The target is a STAS domain-containing protein from Actinomycetota.

Target sequence: MGMALVHVTRIGTQVVVRLTGELGDAASAELDRAFDEVRVLASSLVAVDLQDVELVEGAGLDFIARLHACWRVKLLNAPTGLRARLASTG

Starting nanobody, numbered sequentially like the target: EVQLVESGGGLVQAGESLRLSCAASGSISEIESAGWYRQPPGKQREGVAAILDDILILYAESVKGRFAISKANAKNTVYLQMNSLRPEDTAVYYCKVDDENGPYWGQGTQVTVSS

The two are predicted to dock like this:
Amino acid sequence: MGMALVHVTRIGTQVVVRLTGELGDAASAELDRAFDEVRVLASSLVAVDLQDVELVEGAGLDFIARLHACWRVKLLNAPTGLRARLASTG
Amino acid sequence: EVQLVESGGGLVQAGESLRLSCAASGSISEIESAGWYRQPPGKQREGVAAILDDILILYAESVKGRFAISKANAKNTVYLQMNSLRPEDTAVYYCKVDDENGPYWGQGTQVTVSS
């Protein structure tokens, strides 16, 4: 059972959202808090750092979709294994 | 200046299919991410499908298995294949495309599904 952490930081004109661990429905409250934080800070670009992500599903996927609905989104540092899992998720 | 032109909308019966296209022209750079969003009558705009950085493909739960998003970067075009359409899919559909300079939105195309 992995813990989920969502850390939001502003760097210049960009907002960076670092996702750590397993981002699923159990992380919904943390993800909702982070989205509100992004809304306050973001102006145009939101970068989502995936370096330490073990799994993204359910609420985690919804979170990324919600970000993309509002801002330009870049996905950073996605591990090769994570990319394969995300591409095969239906 | 970048222009997005959506096409392929219209009036169809429940159970039929439509394919939406979104062609980007002008000073567009390489498309990084793209998506389709819709605004049902009297409701807020909601996400339908997105391709993010060629890493993540997302679908709203209500369209999963019925809709398929794709893009052809050589043509600067994004597509949404919509199968098994339902009356609740009725909405104005908007294409969103991101390149290095920012997001761009289309003007919208109406999709109306009769029961």

All structures and binding effects here are model predictions, so experiments could show something different.

## Variant 1: G35Y+D53E

G35Y+D53E is predicted to be strongly deleterious. The binder's G35 in CDR1 only grazes target H68, while D53 in CDR2 forms a salt bridge with target K74 and hydrogen-bonds to the L75 backbone. The variant cannot be placed reliably on the target. Tyrosine may need more room than glycine leaves, but the two effects cannot be separated here.

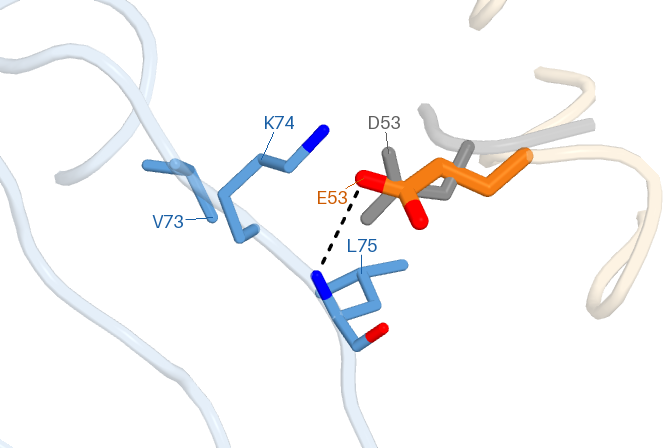
D53E beside target V73, K74 and L75, with the old side chain gray, the new one orange and target residues blue. Dashes in these pictures mark polar contacts in a single prediction; the discussion ignores those that don't recur across predictions.

## Variant 2: A34I+K96T

A34I+K96T is expected to be a much weaker binder, with no dependable bound structure. A34 in CDR1 has little contact, but K96 in CDR3 lies against target H68 and hydrogen-bonds to the backbones of H68 and W71. Threonine is probably too short to do that, though the bulkier I34 could also be responsible.

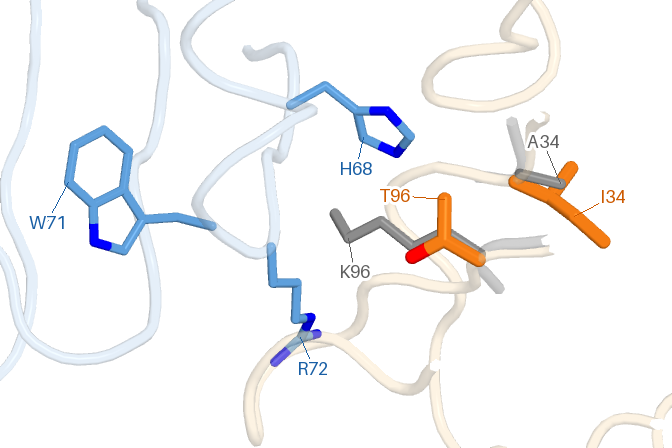
A34I+K96T laid onto the earlier design's pose, with target H68, W71 and R72.

## Variant 3: E100R

E100R is predicted to be neutral. This CDR3 residue hydrogen-bonds to target R72 through its own backbone, before and after, which likely explains why reversing its charge matters so little. The starting design remains the running best.

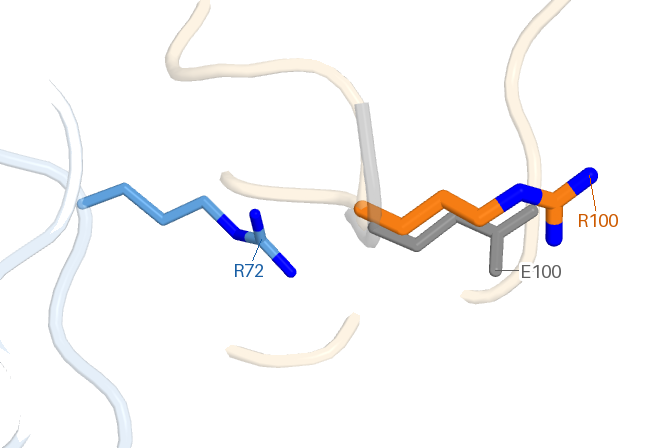
E100R beside target R72.

## Variant 4: P103M

P103M is predicted to strengthen binding. Proline at this CDR3 position only brushes target R72, whereas methionine packs against target C70 and W71. Its longer, flexible, nonpolar side chain seems to cover surface that proline cannot reach. The binder's K96 also gains a further hydrogen bond to target H68. This becomes the running best.

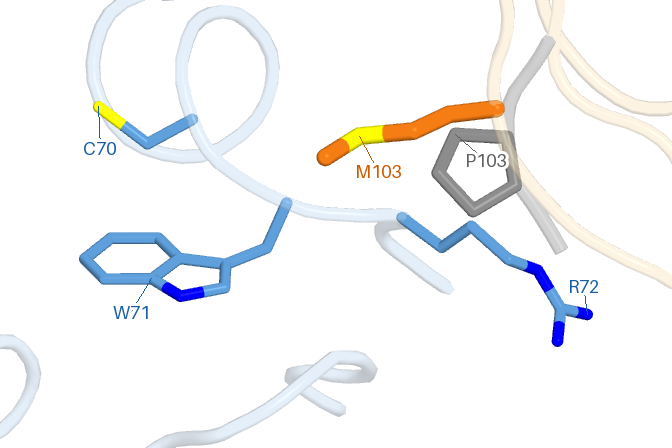
P103M with target C70, W71 and R72.

## Variant 5: S33Y+E100Q

S33Y+E100Q is far inferior by the score, and its binding mode is uncertain. S33 in CDR1 sits at the edge of contact with target H68 and V73. Since binder position 100 uses its backbone and has already tolerated arginine, crowding by Y33 is the likelier cause, although it is not tested alone.

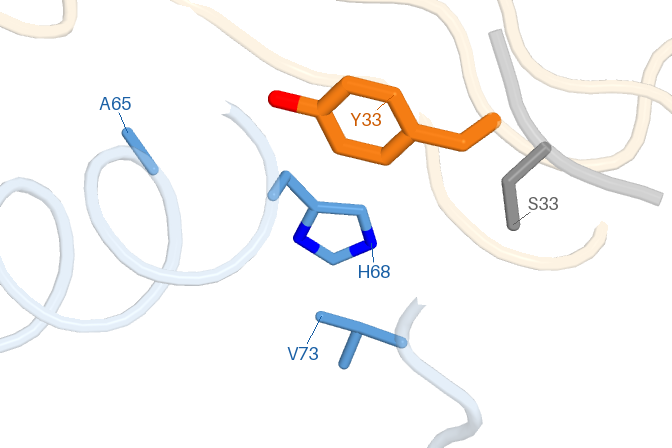
S33Y with target A65, H68 and V73.

## Variant 6: I57P

With I57P, the nanobody is predicted to bind more weakly. Proline in CDR2 packs against target L86, which isoleucine hardly reaches, while the binder's K96 loses its added hydrogen bond to target H68. These contacts do not clearly explain the result. Proline removes a backbone NH and restricts the chain, which may cost more than the packing returns.

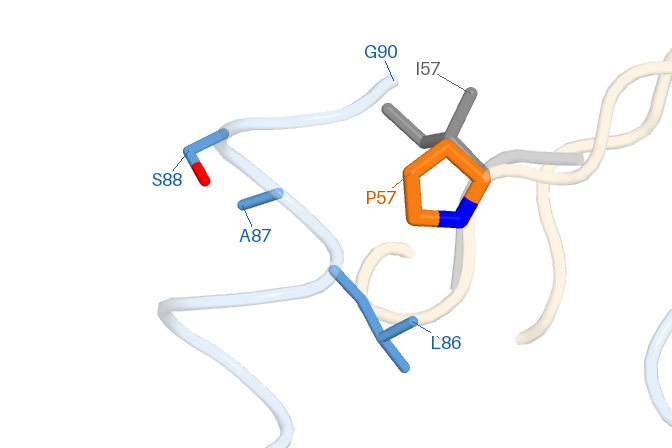
I57P with target L86, A87, S88 and G90.

## Variant 7: L52R

L52R alone is predicted to weaken binding greatly. The binder's L52 in CDR2 rests against target H68 and L75, and with arginine no convincing complex emerges. A long, charged side chain probably fits poorly in this largely nonpolar spot, where it would have to shed water.

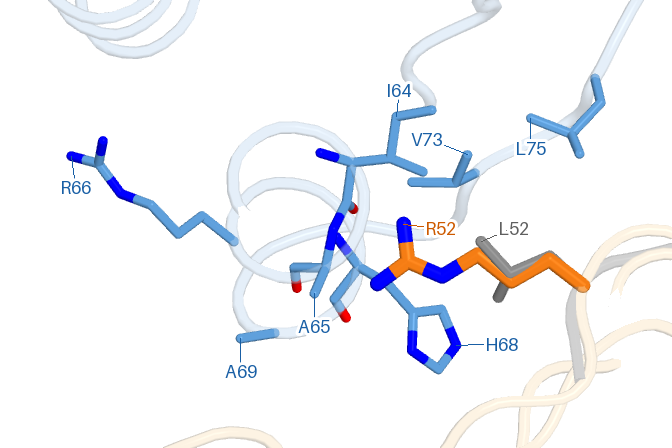
L52R laid onto the earlier design's pose, with target I64, A65, R66, H68, A69, V73 and L75.

## Variant 8: D99Q

D99Q leaves predicted binding about the same. Like its CDR3 neighbor at 100, this residue bonds to target R72 through the main chain, and glutamine preserves that. The negative charge appears dispensable.

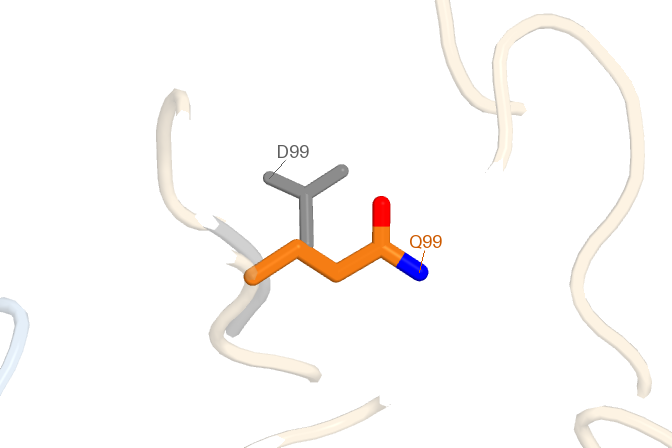
D99Q, with no target residue close enough to be drawn.

## Variant 9: D98E+M103Y

D98E+M103Y is expected to be a far weaker binder. In CDR3, D98 hydrogen-bonds to target H68 and lies against R72, while M103 covers target C70 and W71. The variant has no trustworthy pose. Glutamate's extra carbon could misplace the carboxylate, but the tyrosine may contribute too.

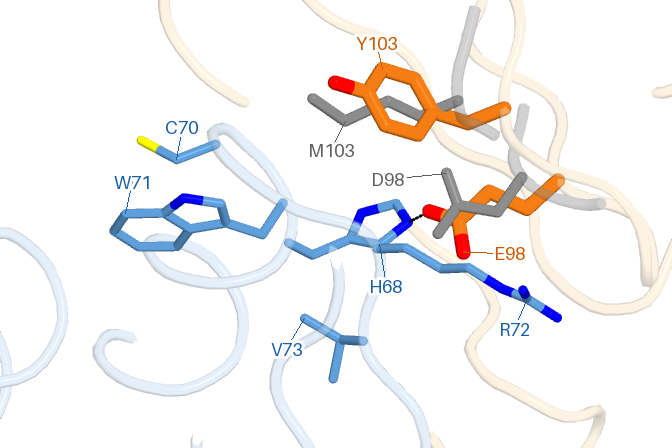
D98E+M103Y with target H68, C70, W71, R72 and V73.

## Variant 10: G102D

G102D is predicted to be neutral. Glycine and aspartate at this CDR3 position both make only marginal contact with target R72. An acid near an arginine looks attractive, but no salt bridge forms. The running best still carries only P103M.

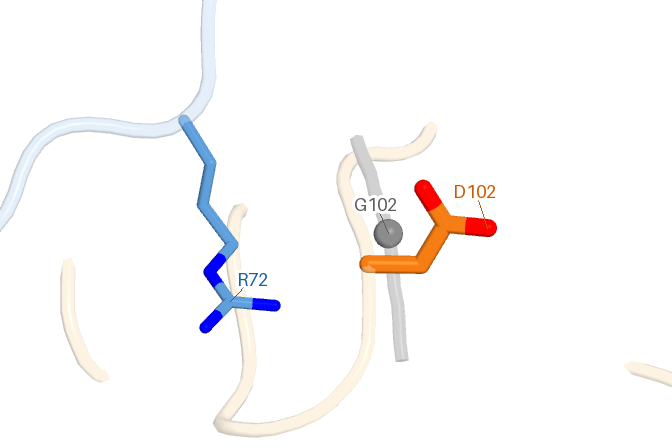
G102D near target R72.

## Variant 11: D53P

D53P is predicted to be highly deleterious, leaving the complex poorly defined. Proline can replace neither the aspartate's salt bridge to target K74 nor its hydrogen bond to the L75 backbone. It may also distort CDR2, so the loss need not be due to charge alone.

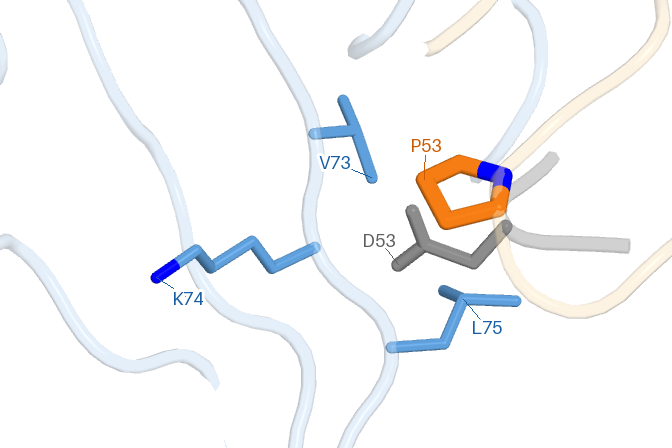
D53P with target V73, K74 and L75.

## Variant 12: S33N+M103Y

S33N+M103Y is inferior by the score. The binder's N33 now packs against target H68 and hydrogen-bonds to the V73 backbone. Y103 bonds to the target's C70 backbone and lies against W71 and R72, while the binder's K96 loses its added bond to H68. New hydrogen bonds may not repay the cost of taking polar groups out of water, but which mutation hurts is unclear.

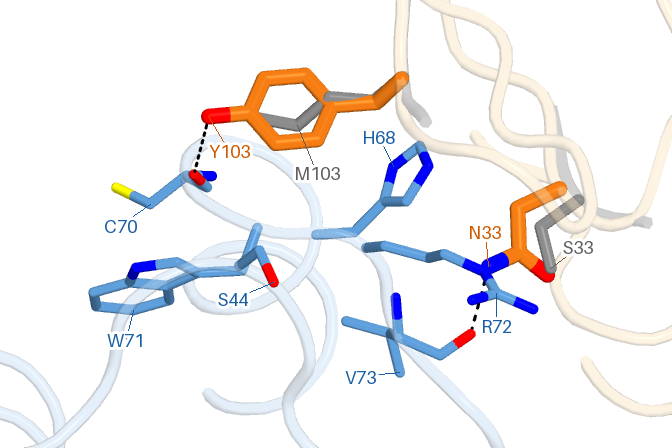
S33N+M103Y with target S44, H68, C70, W71, R72 and V73.

## Variant 13: K96Y+M103Y

K96Y+M103Y is predicted to bind much more weakly, and no reliable pose is found. Tyrosine removes the amine through which K96 bonds to target H68 and W71. Y103 is compatible with a bound structure in variant 12, so suspicion falls mainly on Y96, without proof.

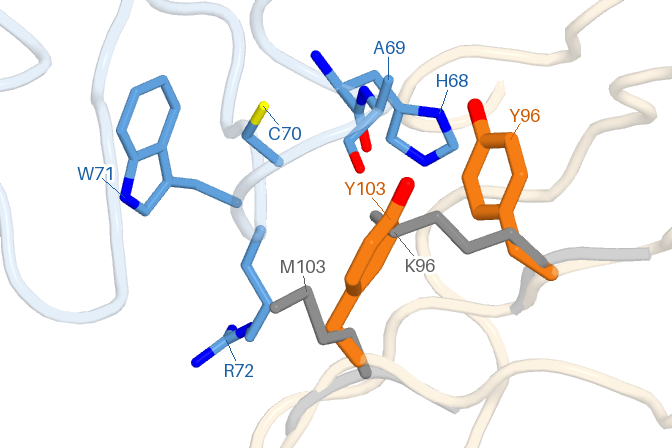
K96Y+M103Y laid onto the earlier design's pose, with target H68, A69, C70, W71 and R72.

## Variant 14: M103F

M103F is predicted to be beneficial. The binder's packing shifts from target C70 and W71 to W71 and R72. A flat, rigid ring plausibly suits the tryptophan and arginine there, and it has no hydroxyl to accommodate. F103 is carried forward in the new running best.

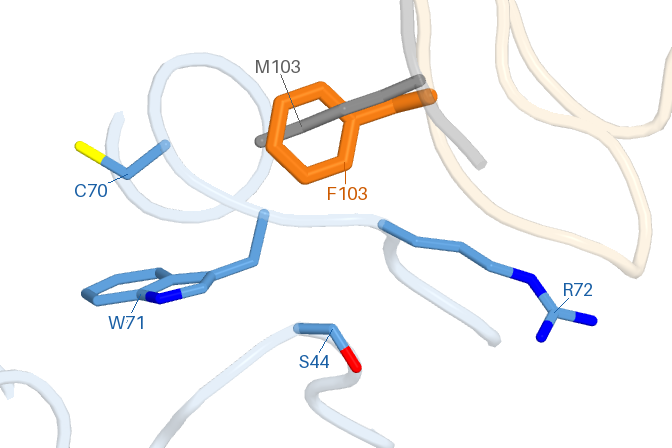
M103F with target S44, C70, W71 and R72.

## Variant 15: D53E+F103L

D53E+F103L is expected to be a weaker binder. E53 keeps the salt bridge to target K74 and the bond to the L75 backbone, and L103 still meets target W71 and R72. The losses are elsewhere: binder L52 leaves target L75, L56 leaves L61, and D98 loses a hydrogen bond to the V73 backbone. Either mutation might shift the fit. Because E53 can make aspartate's contacts, G35Y now looks the likelier problem in variant 1.

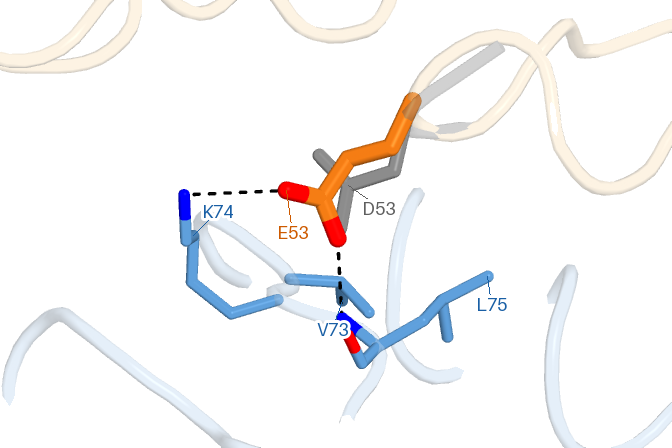
D53E with target V73, K74 and L75.

## Variant 16: L52I+L58Y

L52I+L58Y is predicted to bind much more tightly. In CDR2, I52 keeps leucine's contacts with target H68 and L75 and adds I64 and V73, suggesting that its branched shape fits this nonpolar patch better. Y58 keeps the packing on target L61 and A65, and also touches and hydrogen-bonds to D62, which leucine's side chain cannot bond to.

Elsewhere, binder Y37 gains a hydrogen bond to the target's A65 backbone, and binder I55 packs against L86 and pairs backbones with A87. K96 loses its added bond to H68, so that bond is evidently not essential. Both mutations are kept, and neither can be credited alone.

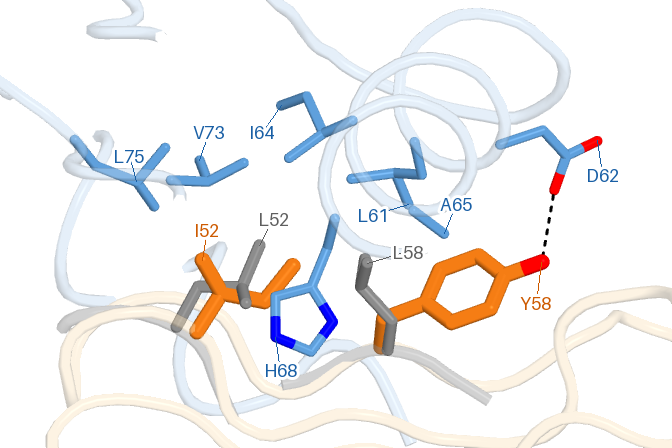
L52I+L58Y with target L61, D62, I64, A65, H68, V73 and L75.

## The resulting design

The overall best carries L52I+L58Y+P103F. It is far superior to the start by the score, and its interface is predicted with confidence.

Final sequence: EVQLVESGGGLVQAGESLRLSCAASGSISEIESAGWYRQPPGKQREGVAAIIDDILIYYAESVKGRFAISKANAKNTVYLQMNSLRPEDTAVYYCKVDDENGFYWGQGTQVTVSS

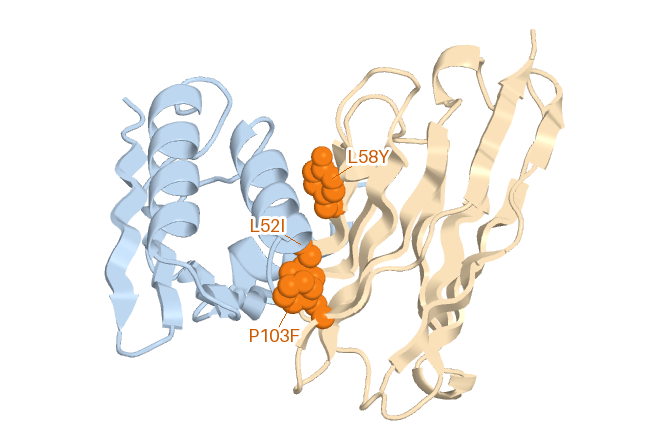
The whole final complex, with the target pale blue, the binder pale orange and side chains that differ from the start as orange spheres.

## What this target wants

The predictions favor nonpolar CDR2 side chains, I52, I55 and L56, against the patch formed by target L61, I64, V73, L75 and L86. Alongside I52, they favor tyrosine at binder 58, which can both pack and bond to target D62. In CDR3, phenylalanine is the best residue tried at 103, covering target C70, W71 and R72.

They also favor keeping the binder's polar anchors. Y37, K96 and D98 surround target H68, while the acids E32 and D53 pair with target K74, and E32 also with R72. Binder positions 99, 100 and 102 tolerate the changes tried but gain nothing from them.

Avoid arginine at binder 52 and proline at 53 or 57. Bulky residues at 33 to 35, replacements of K96 or D98, and tyrosine at 103 also appear unfavorable, though that evidence comes only from paired mutations.